# A minibinder against methionine sulfoxide reductase MsrB

The starting design was a helical minibinder of 66 residues, modelled against a surface formed mostly by loops of peptide methionine sulfoxide reductase MsrB. All structures and effects on binding described here came from computation, not from experiment.

Target sequence: MTKVKINQDLLKKLSKEQIDVCFYKGTEAPFTGKYLDNKEKGMYHCAVCGNPLFSSDTKFESGTGWPSFYDVVTKGNVKLLEDVGYGMHRTEVLCSNCEAHLGHVFNDGPIDKTGLRYCINSLALNFKKA

Starting design: RERAIEALRERGLSAEDAREFIEAHENPEGRREMSDFFHERAPGMKTREEQRRLMLSFLDEWRRRR

Co-folded model of the target and the binder:
Amino acid sequence: MTKVKINQDLLKKLSKEQIDVCFYKGTEAPFTGKYLDNKEKGMYHCAVCGNPLFSSDTKFESGTGWPSFYDVVTKGNVKLLEDVGYGMHRTEVLCSNCEAHLGHVFNDGPIDKTGLRYCINSLALNFKKA
Amino acid sequence: RERAIEALRERGLSAEDAREFIEAHENPEGRREMSDFFHERAPGMKTREEQRRLMLSFLDEWRRRR
């Protein structure tokens, strides 16, 4: 098991819901997330370690009830793992720095962009306005 | 929990339907089913009315199995 690099100060700052998502692979309920309807320009960082993950420039409306991005800010800032739980194939997206669970990526995104949809829990993100 | 209910009500759910939606999500099997349902069926449903109807459709299926 890979050990997640978390200090105690970061643990104190995370809500129980954020811990469930980031460390126990929980998923926030659709349409309830803080950043779902956020249209401000800026950068989405990992809530756990602060790694920059997604730019507002790649955010798009997918209708799914979770924040959606068609690209990462830097390819090496996320890790992708196969997730085959309960008969459904999904590709899990992790922060490459701390391995916090962020969400999943699908291949049904905007074809005129990357064709990808990164479906990310608001609870895993911290937005910094430009 | 209360903020989640309010967000669902802003999408057009009644207070009772919003509560039931959150309760289904708190059930481990319901959480998985909800995730599958919305990842597969929600893409492209961009109006609040479409999203409301999809949430109600999930609740109807969830209730039918229970």
């Amino acid at each position: 098991m890979t050990k997640v690099k978390i200090n105690q100060d970061l643990l104190k700052k995370l809500s129980k819901e954020q811990i469930d998502v980031c460390f126990y692979k929980g998923t926030e309920a659709p349409f309830t997330g803080k950043y779902l309807d956020n249209k401000e320009k800026g950068m989405y960082h990992c809530a756990v370690c602060g790694n920059p993950l997604f730019s507002s420039d790649t955010k798009f409306e997918s209708g799914t009830g979770w924040p959606s991005f068609y690209d990462v800010v830097t390819k090496g800032n996320v890790k992708l793992l196969e997730d085959v739980g309960y008969g459904m194939h999904r590709t899990e997206v992790l922060c490459s720095n701390c391995e916090a669970h962020l969400g999943h990526v699908f291949n049904d995104g905007p074809i005129d962009k990357t064709g990808l949809r990164y479906c990310i829990n608001s609870l895993a993100l911290n937005f910094k306005k430009a | 929990r209360e903020r989640a209910i309010e967000a669902l009500r802003e999408r057009g759910l009644s207070a009772e339907d919003a509560r039931e939606f959150i309760e289904a999500h708190e059930n481990p099997e319901g959480r998985r089913e909800m995730s599958d349902f919305f990842h597969e069926r929600a893409p492209g449903m961009k109006t609040r009315e479409e999203q409301r109807r999809l949430m109600l459709s999930f609740l109807d299926e969830w209730r039918r199995r229970r």

Binder helix 3 supplied much of the interface. Its M34, F38 and H39 covered a patch formed by target P30, F31, W66 and F106, while its R31 and D36 formed salt bridges with target D20 and R90, respectively. The following loop ran along target E61 to T64, and helices 1, 2 and 4 gathered around target T27 to T32.

## Helix 3 and the adjoining loop

Step 1 combined the binder substitutions D36W, F38G and A42Q, and was predicted to be tolerated, with essentially no change in binding. It removed the acid paired with target R90 and the ring lying on target P30, F31 and W66, and enlarged the residue beside target T64. The variant could not be placed reliably, however, so this was poor evidence that those contacts were dispensable. The starting design remained the parent sequence.

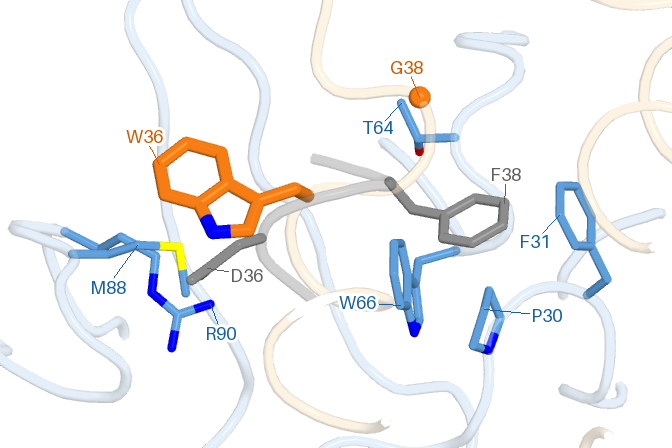
D36W and F38G near target P30, F31, W66 and R90, with old side chains in gray, new ones in orange and target residues in blue. Throughout, dashed lines are the polar contacts of just the one model drawn; the description keeps to bonds found in a majority of the models.

In step 2, F38M and P43V were predicted to strengthen binding. Binder M38 kept the ring's contacts with target P30, F31 and W66, while V43 only grazed target T64, where proline had rested. Hydrogen bonds appeared from binder D36 to the target G87 backbone and from binder H39 to target R117. A flexible methionine or a less rigid loop may have let helix 3 settle better. Both substitutions entered the parent sequence.

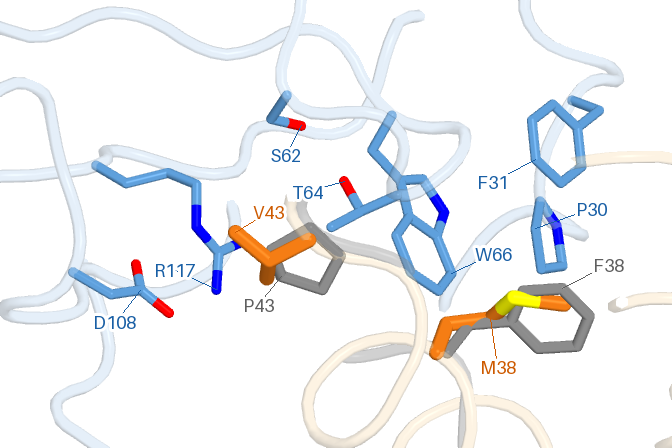
F38M and P43V with target P30, F31, T64, W66 and D108.

## Helix 1 and the target's F31 loop

With A7V and R48K in step 3, predicted affinity fell. Binder position 7 stayed at the fringe of target F31 and T32, and K48 lost the arginine's faint contact with target D37. Binder R11 gained a hydrogen bond to the target F31 backbone, but binder D36 lost its bond to target G87, perhaps the more valuable one. Neither substitution was kept.

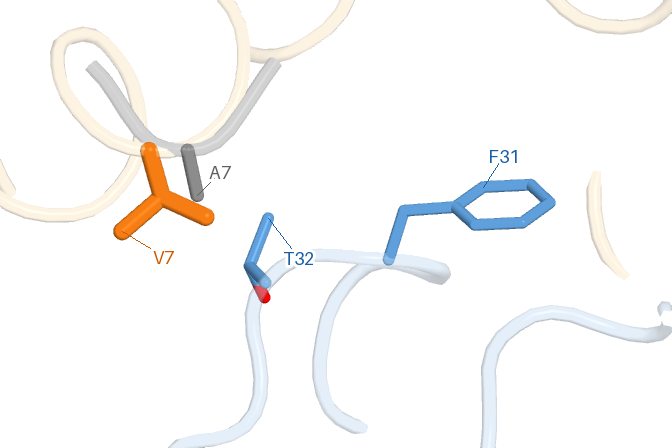
A7V beside target F31 and T32.

Step 4, R11W with R31Y, was predicted to be damaging. Binder W11 lay against target F31 and L36, binder Y31 lay against target T27, and both donated hydrogen bonds to the target backbone. These gains apparently did not repay the arginines' salt bridges to target D37 and D20, or the bonds lost elsewhere to target A29 and G87. The parent sequence was unchanged.

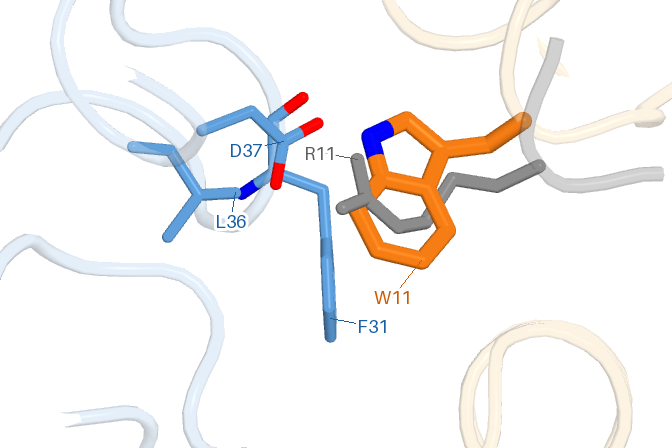
R11W among target F31, L36 and D37.

## The binder loop and the face of helix 3

A42N, alone in step 5, was predicted to weaken binding greatly and was discarded. The alanine had rested on target T64, whereas the asparagine variant had no dependable binding mode. A larger, polar side chain may fit poorly between the binder and target loops, although glutamine here, among the other changes of step 1, had brought no net penalty.

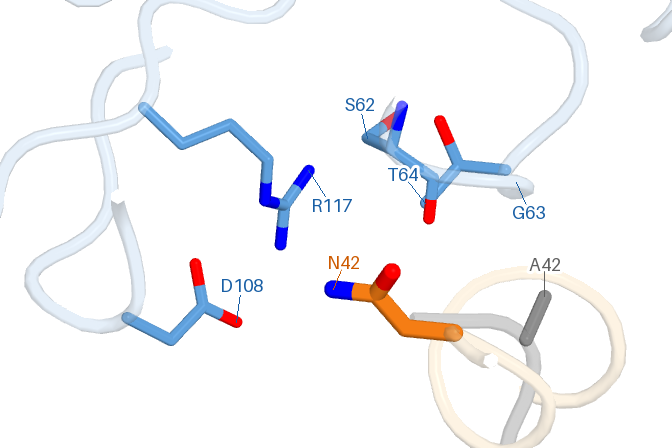
A42N next to target S62, G63 and T64.

Predicted affinity decreased with S35T in step 6. Serine had hydrogen-bonded to target R90, but threonine only brushed target T27, W66 and R90. Binder D36 and E40 also lost their contacts with target G87 and M88. The extra methyl group probably disturbed the fit of this stretch of helix, and serine was retained.

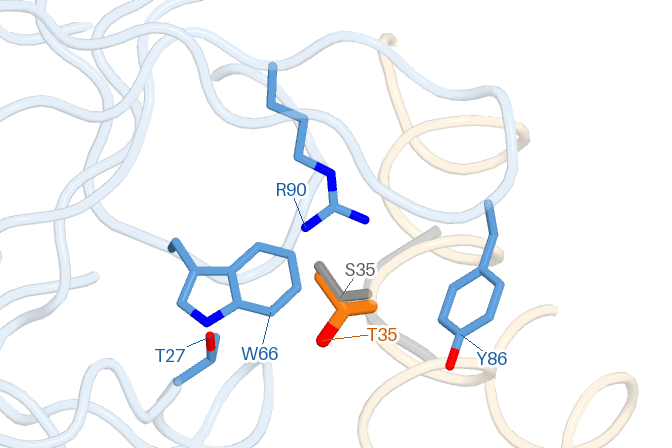
S35T with target T27, W66, Y86 and R90.

Step 7 introduced M34T and E40A, and predicted affinity fell sharply. Binder M34 had covered target P30, and binder E40 had leaned on target M88. Shorter side chains might reach neither, and threonine suits a helix less well than methionine, but the variant's placement was too uncertain to confirm this. Both were dropped.

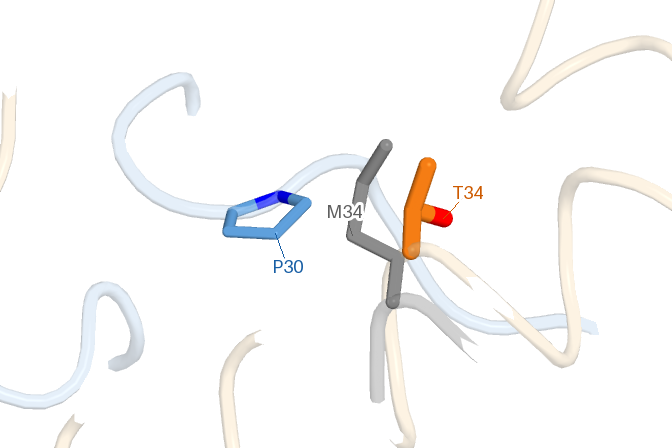
M34T beside target P30.

The pairing of R31H and E40D in step 8 was predicted to weaken binding. Binder H31 touched target T27 instead of pairing with target D20, the shorter D40 no longer reached target M88, and the bond from binder D36 to target G87 disappeared. Reach seemed useful at both positions, as did charge at 31, and the parent sequence stayed as it was.

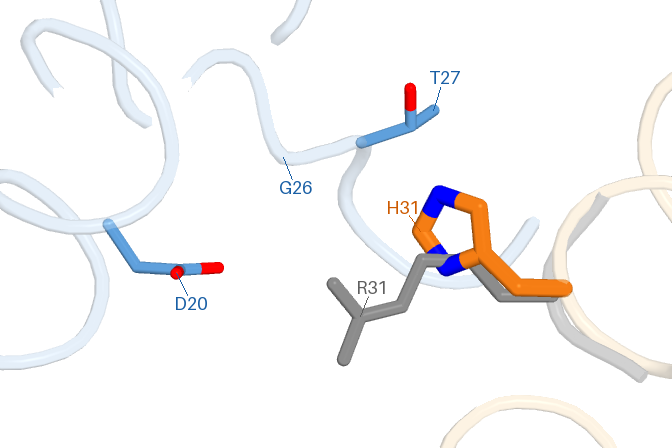
R31H with target D20, G26 and T27.

In step 9, L8F, R31N and D36N were predicted to be damaging. Binder F8 sat on target T32 as leucine had, while N31 exchanged the salt bridge with target D20 for a hydrogen bond to the target T27 backbone. Binder N36 touched target M88 and hydrogen-bonded to target R90, but lacked the charge pairing and the bond to target G87. Neutral amides appeared to be poor replacements for these charges, and the set was not adopted.

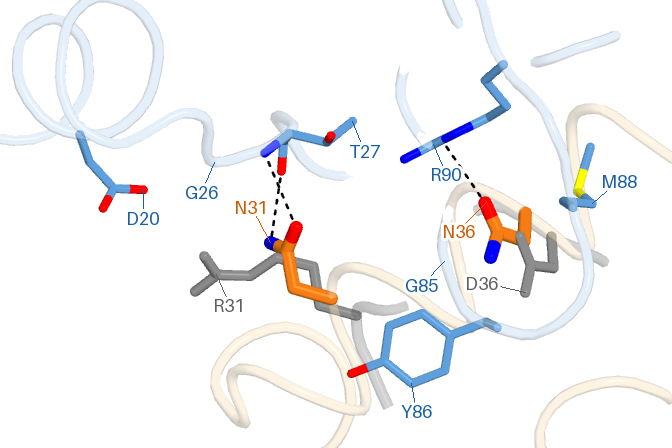
D36N and R31N near target D20, T27, M88 and R90.

## Helices 1 and 4 and their neighbours

A4E, in step 10, was predicted to be advantageous and joined the parent sequence. Glutamate lay against target T32 just as alanine had, and binder H25 lost its hydrogen bond to the target A29 backbone. The contacts did not explain the gain.

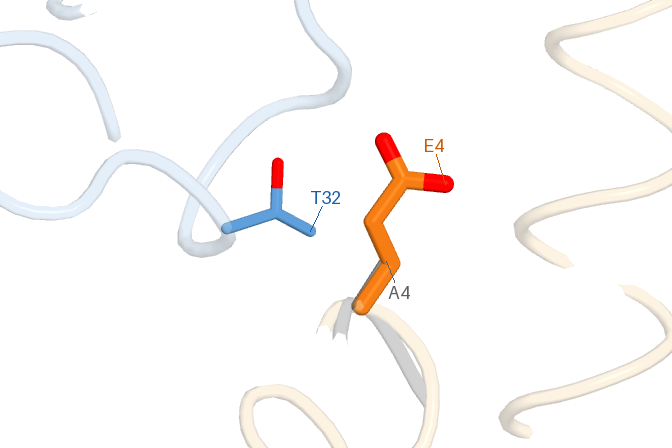
A4E beside target T32.

Predicted affinity rose in step 11 with K46T and Q51N, and both were carried forward. Binder T46 still met target E61, and binder N51 still met target F31. Shorter side chains may have made the same contacts while giving up less freedom of movement, though neither substitution was tested alone.

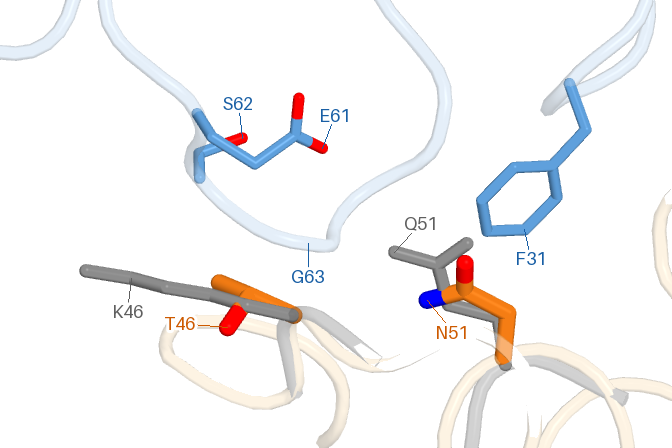
Q51N and K46T with target F31, E61 and S62.

Step 12 brought D36E and M55V, which were predicted to weaken binding. Binder D36 had engaged target Y86, the G87 backbone and R90, whereas glutamate only lay against target M88. Binder V55 preserved the contact with target F31. This suggested that position 36 needed the length of aspartate as well as its charge, although valine may have shared the cost. Neither was retained.

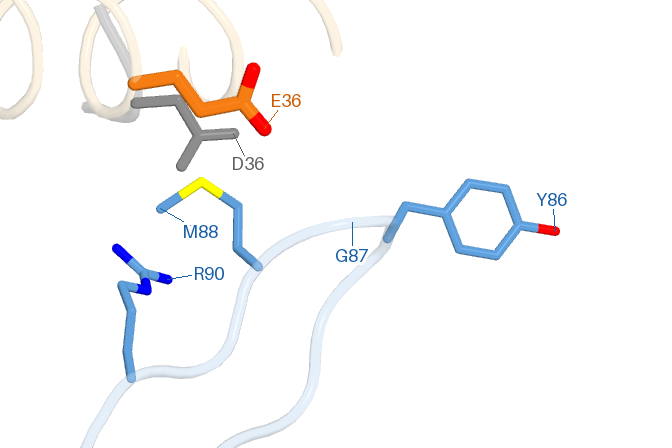
D36E among target Y86, G87, M88 and R90.

## Around the target's W66 and Y86

M38F and H39R, in step 13, were predicted to be severely damaging. Binder M38 had spanned target P30, F31, T64 and W66, while binder H39 had nestled among target W66, M88, F106 and C119 and hydrogen-bonded to target R117. No trustworthy arrangement emerged for the variant, which was set aside. Since phenylalanine had been accommodated in the starting design, suspicion fell more on the long, positive arginine near target R117.

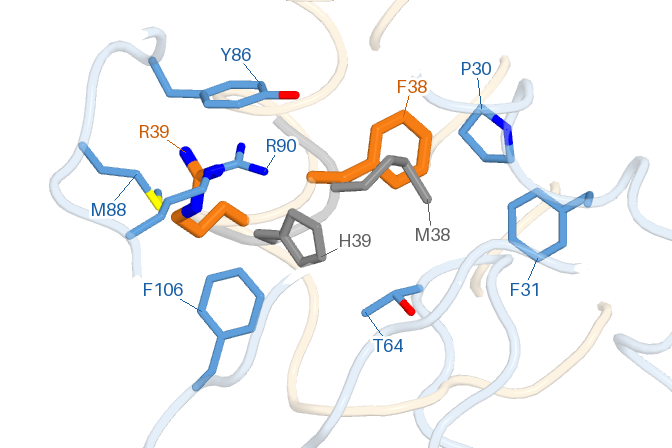
H39R and M38F, superimposed on the parent's pose, with target P30, F31, M88 and F106.

With R32T, L54A and D60A in step 14, predicted affinity increased, and the variant became the parent sequence. The binder's new T32 kept the contact with target Y86, and positions 54 and 60 had no lasting target contact before or after. Binder T46 gained contact with target S62 as binder A42 eased away from target T64. These small shifts did not reveal which substitution helped.

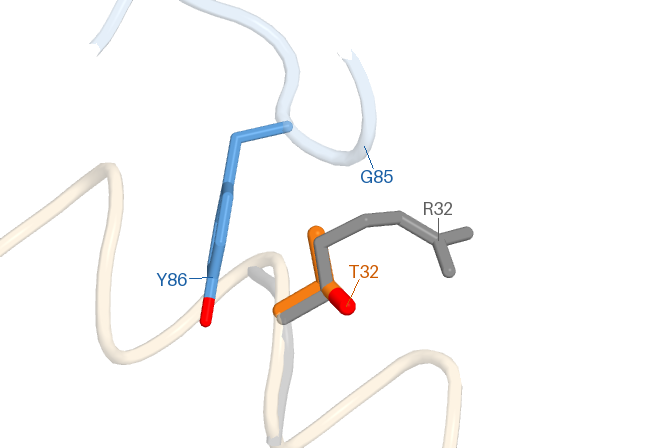
R32T beside target G85 and Y86.

## Around the target's P30 and T64

Step 15 paired F21Q with A42M, and predicted affinity fell steeply. Binder F21 had rested on target P30, a favorable pairing of an aromatic ring with proline, and binder A42 had skimmed target S62 to T64. Losing the ring or crowding the loop could each have been responsible, but the variant's position on the target was unresolved. It was not kept.

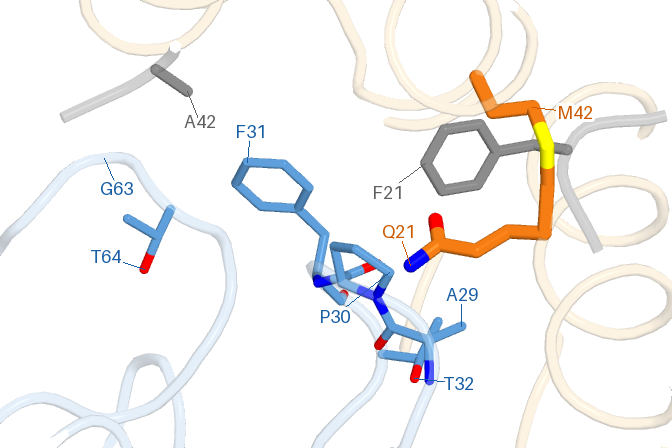
A42M and F21Q, superimposed on the parent's pose, with target P30, F31, G63 and T64.

F21W and E40D were predicted to weaken binding in step 16. Binder W21 stayed on target P30 and added a hydrogen bond to its backbone, but D40 scarcely reached target M88, and binder S35 lost contact with target Y86. As in step 8, shortening residue 40 was a plausible cost, though never isolated. The parent sequence stood.

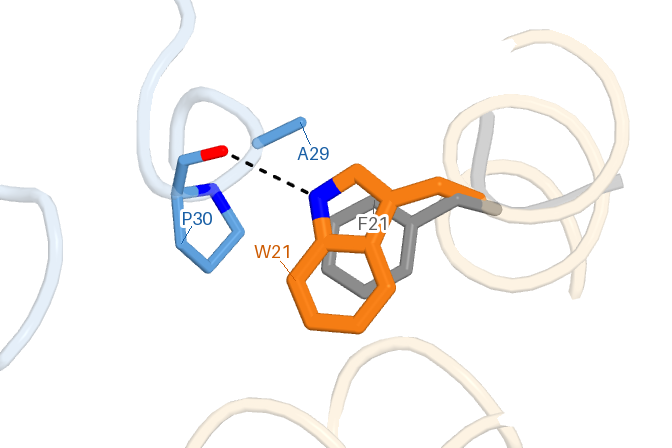
W21 from the F21W substitution, with target A29 and P30.

In step 17, R11H and A42G were predicted to be highly damaging and were rejected. Binder H11 remained on target F31 without the salt bridge to target D37, while G42 skirted target S62 to T64 much as alanine had. Binder S35, H39 and T46 lost contact with target Y86, M88 and S62, respectively. The missing charge and a more mobile loop may both have loosened the interface.

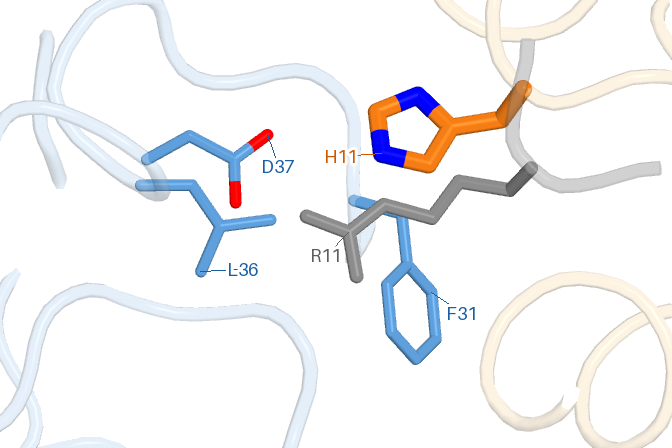
R11H with target F31, L36 and D37.

## The whole interface

The best design was the parent sequence from step 14, predicted to bind far more strongly than the start. It carried A4E, R32T, F38M, P43V, K46T, Q51N, L54A and D60A. In its confidently modelled interface, binder V43 rested on target D108, and binder R48 joined R11 in pairing with target D37.

Final design: REREIEALRERGLSAEDAREFIEAHENPEGRTEMSDFMHERAVGMTTREENRRAMLSFLAEWRRRR

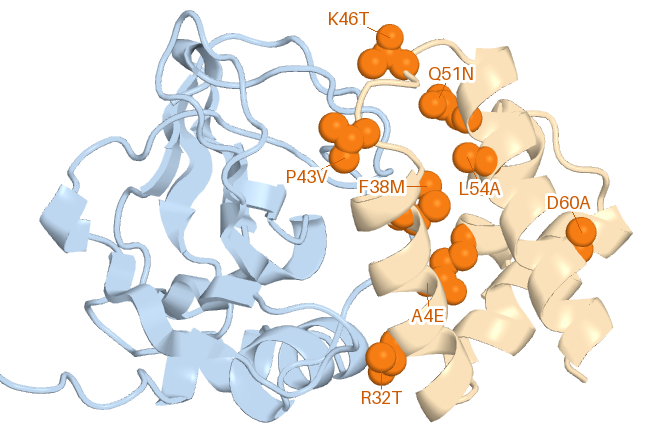
The final complex, with the target in pale blue, the binder in pale orange and side chains that differ from the start as orange spheres.

The predictions favored a binder that covered target P30, F31 and W66 with nonpolar side chains, as F21, M34, M38 and M55 did, and placed a histidine at 39 beside target W66, F106 and R117. Around this core they favored serine at 35 and aspartate at 36 facing target R90, arginines at 11 and 31 for target D37 and D20, and glutamates at 4 and 40. Along target E61 to T64, the preferred binder loop held alanine at 42, a backbone hydrogen bond from G44 and threonine at 46.

The changes to avoid were removing the salt bridges, branching position 35, lengthening 36, shortening 34 or 40, and replacing F21, H39 or A42. Only the preferences at binder positions 4, 35 and 42 rested on single substitutions, and the rest were inferred from combinations and modelled contacts.